Nanobody variants against a DUF4398 domain-containing protein

The target is a DUF4398 domain-containing protein from unclassified Deltaproteobacteria.

Target sequence: MSVEGHRPFHVYWGGALLVVLLLSCTTQRETARGPAGPSTPEEQVAAVKEAVEKAIVAETWPRAEAGLDALRLIEPDVDAHQTRLRWVKRRRAVAEVFQEVEGLLESGAWLAARTRLETLKDRELDPEDEVERERLLLRVEEVKAPEW

Starting nanobody, numbered sequentially along the chain: QVQLVESGGGSVQAGGSLRLSCAASGNTFRPFSMGWFRQGPGKEREGVASINTIDGTTYYTDSVKGRFTISQDNAKNTIYLQMNSLKPEDTAMYFCAGRRGSLWGPLKPESADYWGRGTQVTVSS

Predicted starting complex, target first:
Amino acid sequence: MSVEGHRPFHVYWGGALLVVLLLSCTTQRETARGPAGPSTPEEQVAAVKEAVEKAIVAETWPRAEAGLDALRLIEPDVDAHQTRLRWVKRRRAVAEVFQEVEGLLESGAWLAARTRLETLKDRELDPEDEVERERLLLRVEEVKAPEW
Amino acid sequence: QVQLVESGGGSVQAGGSLRLSCAASGNTFRPFSMGWFRQGPGKEREGVASINTIDGTTYYTDSVKGRFTISQDNAKNTIYLQMNSLKPEDTAMYFCAGRRGSLWGPLKPESADYWGRGTQVTVSS
């Protein structure tokens, strides 16, 4: 049990024996709970942050929005939460247009689909959304001219 | 998948300036975190600067604060590193890096998913 080091650095100088403690920068009172899930406010915030990151990667925008809404309330001093929320809301709105267009194309309504896509014409889209817009425009032409 | 292409490296005298660019290309999602790393002769690779591409939050290593500025142009999927007041110690191969799923904190080398081939920066006395 040769730990003295409650030091801010773990093993700093080869002269230390490694110690001690075990008292690595530990939260010494956190022993009995086990890993049943987030139990502290800090752990709860971290879990929400991870869920938001996963939702954004998966493009499940309503979940991302809900998580960022929660973070904004829990950590109101973190400006990044509001900026990310605005970005998520923009991505969600565009995704809803794309979902509507998909349904119109499946029903053969190419003119309505094209008209809806044109509402995005003057928007500054994120690169991923610009790619999807172009893909859907090509599908409009395919539905419009089925004998080709 | 994302390709990263650096440009703007070269030779300059101490006190000079250079601007590096890193263009991200591909048909998939842009990285949420992008940044610059450097590796000098005989040294380990170190982080220089990174940026969150969604909210613009920037991070710098202490040795470049006040001299280097990272920025982005989302319309071009490009980040930049403006390097002012260059010192011989800044001589290194500079690498662009990115990660899709890293939203909080600076970009770490072990977390990067994409790397550029690097561009040489040489600062002479």

All structures and binding outcomes here are computed predictions, not measurements.

The first variant changes the nanobody's isoleucine 54 to alanine in CDR2 and leucine 103 to phenylalanine in CDR3, which is expected to hurt badly. Ile54 originally rests against the target's Arg84 and Trp87, and Leu103 against its Glu53. Alanine may be too small to cover that surface, but the variant cannot be placed reliably, so neither mutation can be singled out. The starting nanobody remains the parent sequence, which only an improved variant replaces.

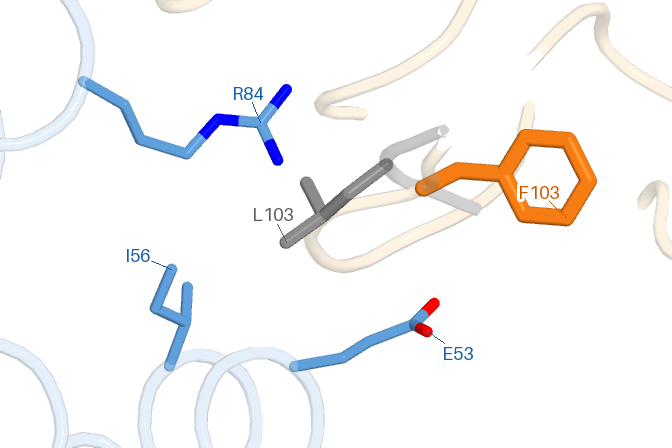
Leucine 103 to phenylalanine, with the old side chain gray, the new one orange, and target Glu53, Ile56 and Arg84 blue. The close-ups each come from a single predicted structure, whose polar contacts are dashed; some don't hold up in repeat predictions, and the text doesn't count them.

Changing arginine 30 to leucine in CDR1, aspartate 55 to glutamate in CDR2 and arginine 100 to lysine in CDR3 is expected to hurt severely. In the parent, Arg30 forms a salt bridge with target Asp126 and Asp55 with target Arg84, while Arg100 only grazes the target. Leucine cannot pair with an acid, and glutamate may overreach, though no dependable complex emerges to confirm either.

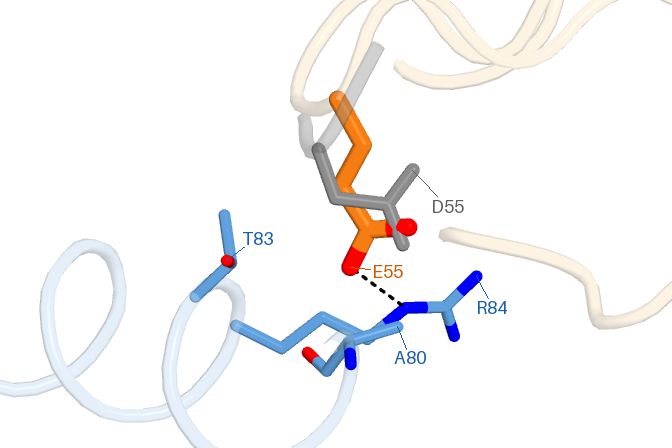
Aspartate 55 to glutamate, with target Ala80, Thr83 and Arg84.

Glycine 101 to threonine and tryptophan 104 to tyrosine, both in CDR3, are together expected to hurt. Thr101 settles against the target's Val57. Tyr104 hydrogen-bonds to target Arg84 and meets His81, but gives up the tryptophan's contact with Val52 and Leu71. Nanobody Ser102 also loses its backbone hydrogen bond to target Glu53. The new polar contact may be poor compensation for the lost hydrophobic packing.

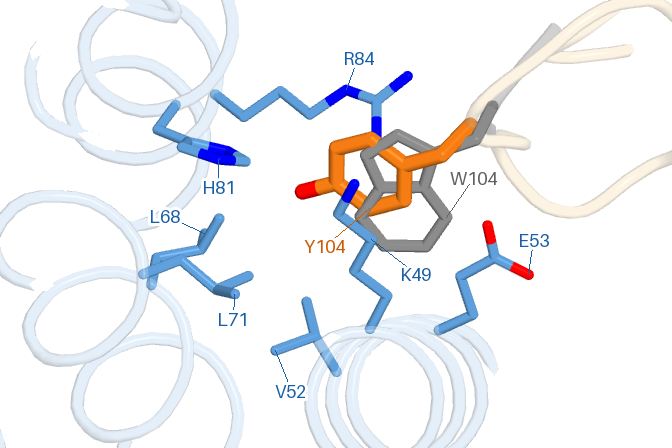
Tryptophan 104 to tyrosine, with target Lys49, Val52, Leu71, His81 and Arg84.

The next variant combines leucine 103 to phenylalanine, tryptophan 104 to phenylalanine and glutamate 110 to serine in CDR3. It is expected to help, and becomes the parent sequence. Phe103 extends beyond target Glu53 to lie against Ile56, Arg84 and Trp87. Phe104 keeps the tryptophan's partners and adds target Glu53 and His81, and both new residues form backbone hydrogen bonds with Glu53. Position 110 has no lasting contact either way. The rings plausibly suit this hydrophobic stretch of the helices, although their contributions are not separated.

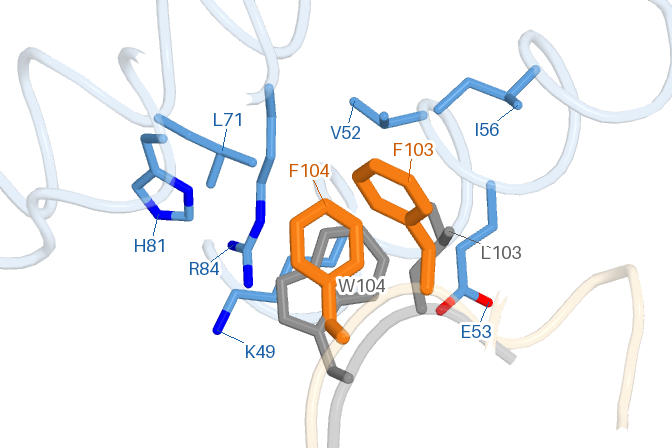
Tryptophan 104 and leucine 103 to phenylalanine, with target Val52, Glu53, Ile56, Leu71 and Arg84.

With phenylalanine 29 to isoleucine in CDR1 and phenylalanine 103 to leucine, the change is expected to hurt. Ile29 only brushes target Glu128, against which the ring had rested. Leu103 makes backbone hydrogen bonds to target Glu53 and Arg84 but no longer reaches Ile56 or Trp87. Both smaller side chains appear to leave surface uncovered.

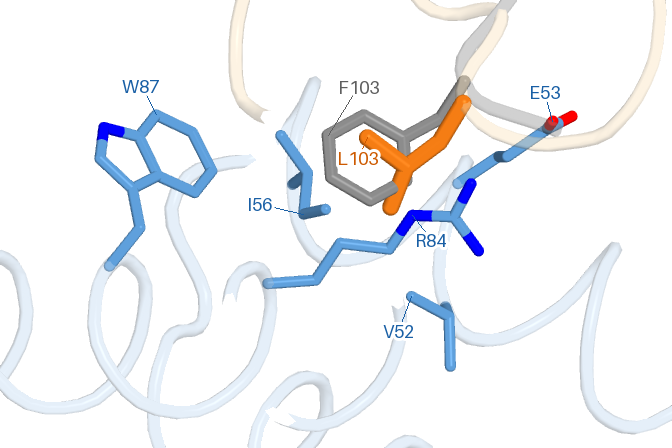
Phenylalanine 103 to leucine, with target Glu53, Ile56, Arg84 and Trp87.

Arginine 99 to glycine and serine 111 to aspartate, both in CDR3, are expected to help greatly, and are carried forward. The contacts do not readily explain this. Position 99 has no persistent target contact before or after, and Asp111 brings a negative charge near target Glu53, normally a liability. Glycine may let the loop settle differently: Ser102 regains its backbone bond to Glu53 as Phe104 loses its own, and Arg30 gains one to target Glu128.

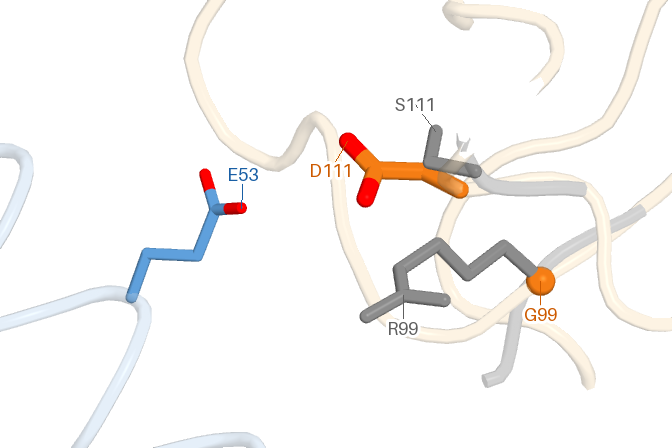
Serine 111 to aspartate and arginine 99 to glycine near target Glu53, with the old nanobody superimposed on the new pose.

Proline 31 to tyrosine in CDR1, paired with glycine 101 to arginine, is expected to help, giving a new parent sequence. Neither residue at 31 holds a contact with the target. Arg101 lies against target Glu53, which glycine scarcely reached, while nanobody Arg100 loses a salt bridge to target Glu59. A long, positive side chain may suit this acidic spot, but replacing proline could also matter through loop shape.

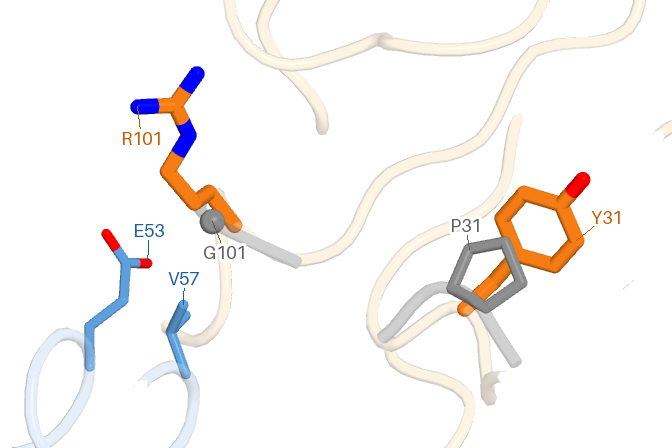
Glycine 101 to arginine and proline 31 to tyrosine, with target Glu53 and Val57.

Arginine 30 to serine and phenylalanine 32 to threonine in CDR1, with serine 102 to threonine in CDR3, are expected to hurt. Ser30 hydrogen-bonds to target Glu128 but gives up the Asp126 salt bridge and the packing against Pro127. Thr32 hardly reaches target Trp87, whereas phenylalanine covered both it and Ile56. Thr102 loses the backbone bond to target Glu53. Any of these losses could contribute.

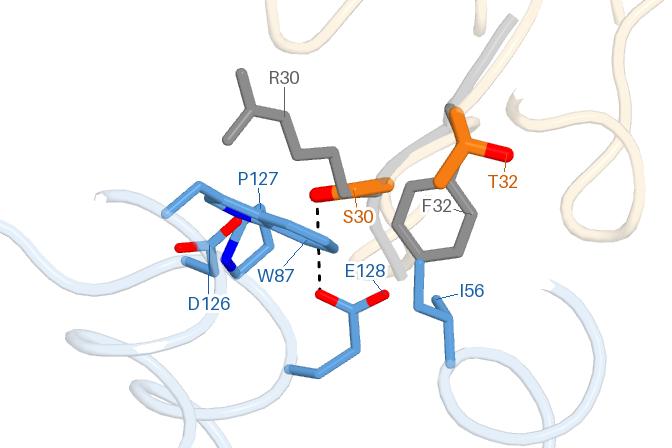
Arginine 30 to serine and phenylalanine 32 to threonine, with target Ile56, Trp87, Asp126, Pro127 and Glu128.

A variant carrying tyrosine 31 to valine and phenylalanine 103 to leucine is expected to hurt. Position 31 stays off the target, although neighbouring Arg30 slips from target Pro127. Leu103 again makes backbone hydrogen bonds but misses target Ile56 and Trp87, which suggests that this position benefits from a ring's reach.

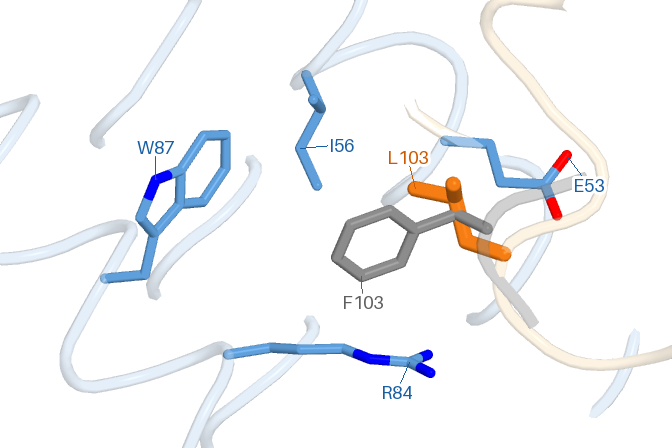
Phenylalanine 103 to leucine, with target Glu53, Ile56, Arg84 and Trp87.

Phenylalanine 29 to aspartate comes next, with isoleucine 54 to tyrosine and tyrosine 59 to histidine in CDR2. The combination is expected to hurt considerably. Asp29 leaves target Glu128, perhaps repelled by the like charge. Tyr54 stays on target Trp87 and adds a backbone hydrogen bond, while His59 loses a marginal contact with Arg84. The whole nanobody shifts, with Arg30 trading its salt bridge from target Asp126 to Glu128 and Thr28 leaving target Val131.

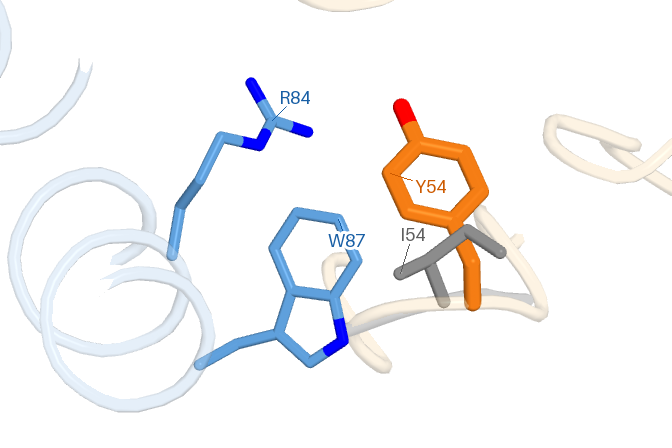
Isoleucine 54 to tyrosine beside target Arg84 and Trp87, with the old nanobody superimposed on the new pose.

Mutating aspartate 55 to asparagine and arginine 100 to glutamine is expected to hurt a great deal. In the current parent, Asp55 pairs with target Arg84 and Arg100 with target Glu128. Neutral amides cannot form these salt bridges, a plausible cause, though the variant's placement is too uncertain to show it.

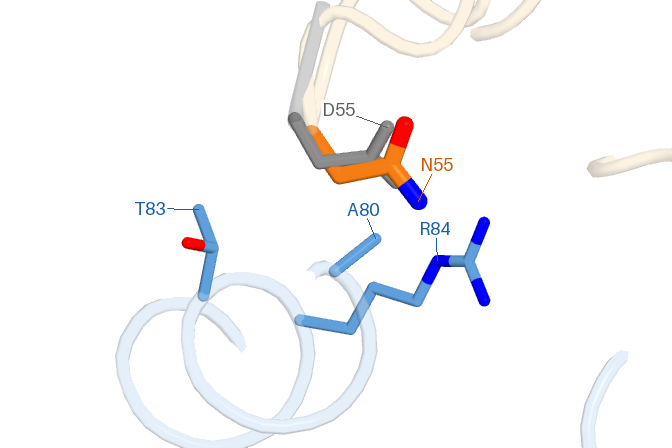
Aspartate 55 to asparagine near target Ala80, Thr83 and Arg84, with the variant superimposed on the parent's pose.

Phenylalanine 29 to leucine plus phenylalanine 103 to tryptophan is expected to hurt. Leu29 still meets target Glu128, and Trp103 keeps all the phenylalanine's partners while adding a backbone hydrogen bond to target Arg84. The contacts offer no clear reason for the decline.

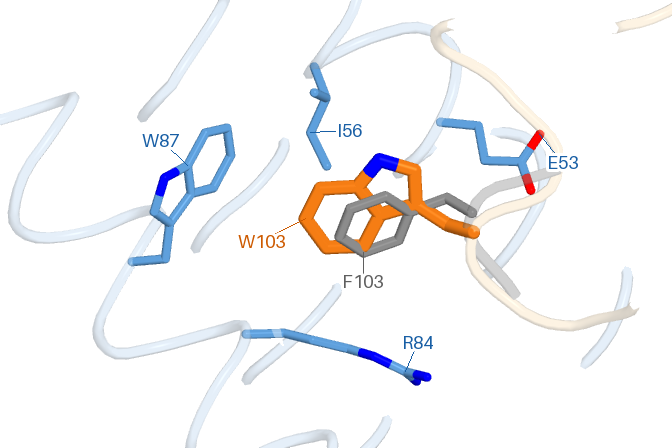
Phenylalanine 103 to tryptophan, with target Glu53, Ile56, Arg84 and Trp87.

Together, threonine 28 to asparagine in CDR1 and phenylalanine 104 to methionine are expected to hurt. Asn28 preserves the contact with target Val131. In this parent, Phe104 reaches target Leu68, Leu71 and His81. Met104 loses these, keeping Lys49, Val52 and Arg84 and gaining Glu53. A flexible chain seems to fill the pocket less fully than the ring.

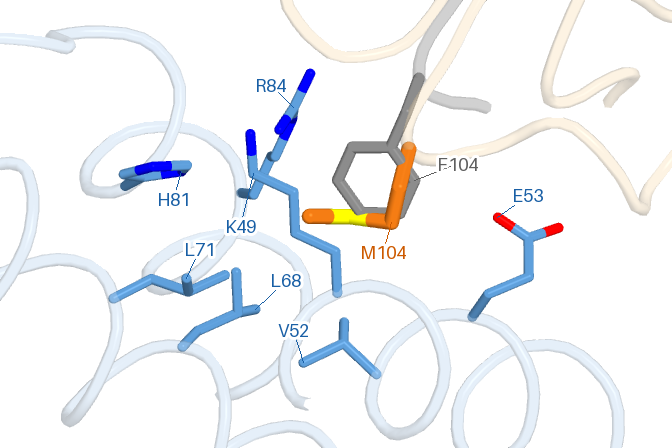
Phenylalanine 104 to methionine, with target Val52, Glu53, Leu68, Leu71 and His81.

Returning glycine 99 to arginine and phenylalanine 104 to tryptophan is expected to hurt sharply. Arg99 again has no lasting target contact. Trp104 hydrogen-bonds to the backbone of target Lys49 and keeps most of the pocket, but misses Leu68. Nanobody Arg101 and Ser102 both lose their hold on target Glu53. The added bulk at either site may disturb how CDR3 sits.

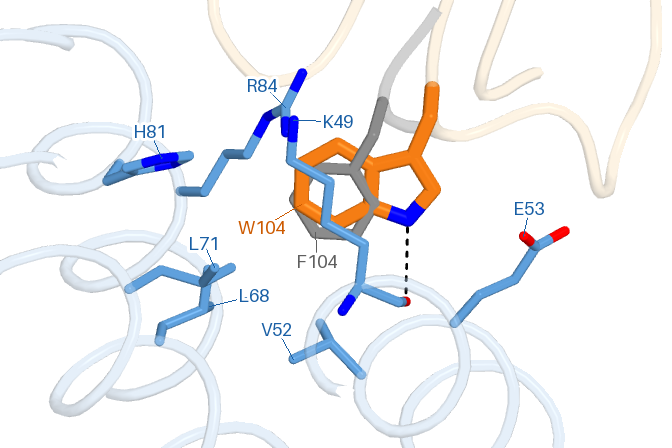
Phenylalanine 104 to tryptophan, with target Lys49, Val52, Leu68, Leu71 and His81.

For isoleucine 54 to leucine with phenylalanine 104 to leucine, the result is expected to hurt substantially. Leu54 stays on target Trp87 and adds Arg84, though adjacent Asp55 loses its packing against that arginine. Leu104, like methionine, falls short of target Leu68, Leu71 and His81, so hydrophobicity alone appears insufficient here.

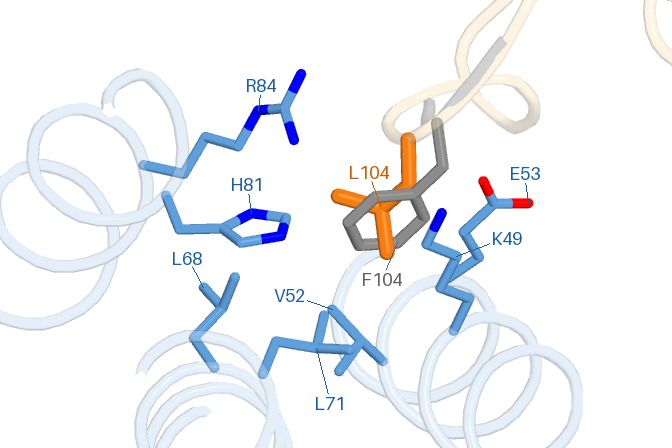
Phenylalanine 104 to leucine, with target Val52, Glu53, Leu68, Leu71 and His81.

Phenylalanine 32 to aspartate with phenylalanine 104 to leucine is expected to hurt heavily. No trustworthy binding arrangement is found. The mutations replace the ring covering target Ile56 and Trp87 with a charge and shrink the pocket residue, probably weakening both hydrophobic anchors.

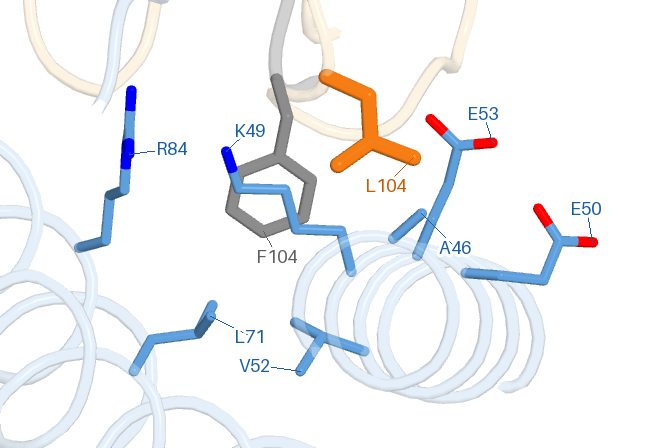
Phenylalanine 104 to leucine near target Lys49, Val52, Glu53, Leu71 and Arg84, with the variant superimposed on the parent's pose.

The best design is the parent sequence established by the Tyr31 and Arg101 variant, which also carries Gly99, Phe103, Phe104, Ser110 and Asp111. It is predicted to bind far better than the starting nanobody, and its interface is modelled with confidence.

Final sequence: QVQLVESGGGSVQAGGSLRLSCAASGNTFRYFSMGWFRQGPGKEREGVASINTIDGTTYYTDSVKGRFTISQDNAKNTIYLQMNSLKPEDTAMYFCAGGRRSFFGPLKPSDADYWGRGTQVTVSS

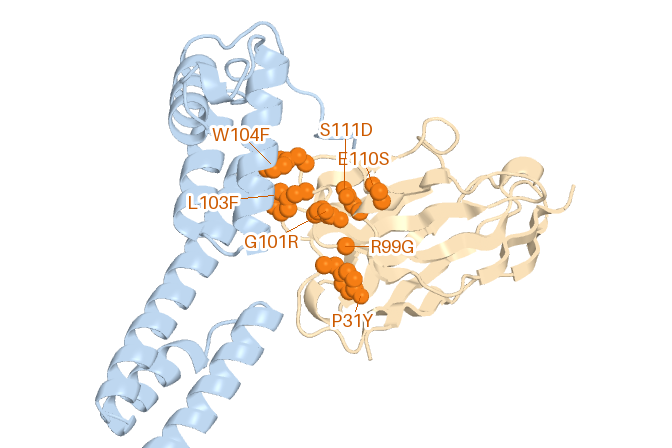
The final complex, with the target pale blue, the nanobody pale orange and side chains differing from the start as orange spheres.

Against this target, the predictions favor aromatic packing bordered by complementary charges. Nanobody Phe104 fills the pocket formed by target Lys49, Val52, Leu68, Leu71, His81 and Arg84. Nanobody Phe103 and Phe32 cover target Ile56 and Trp87, with Ile54 also on Trp87. Around them, the predictions favor nanobody Asp55 opposite target Arg84, Arg30 opposite Asp126 and Arg100 opposite Glu128. Target Glu53 takes packing from nanobody Arg101 and backbone hydrogen bonds from Ser102 and Phe103, while nanobody Thr28 and Phe29 rest on target Val131 and Glu128. Gly99 and Asp111 are worth keeping together, although their benefit is unexplained.

The predictions disfavor variants that shrink the interface rings, put tryptophan at 103 or 104 in place of phenylalanine, place acids at 29 or 32, or remove the paired charges. Every variant changes several residues, so these preferences are inferences, best supported at 103 and 104, where the same contact losses recur.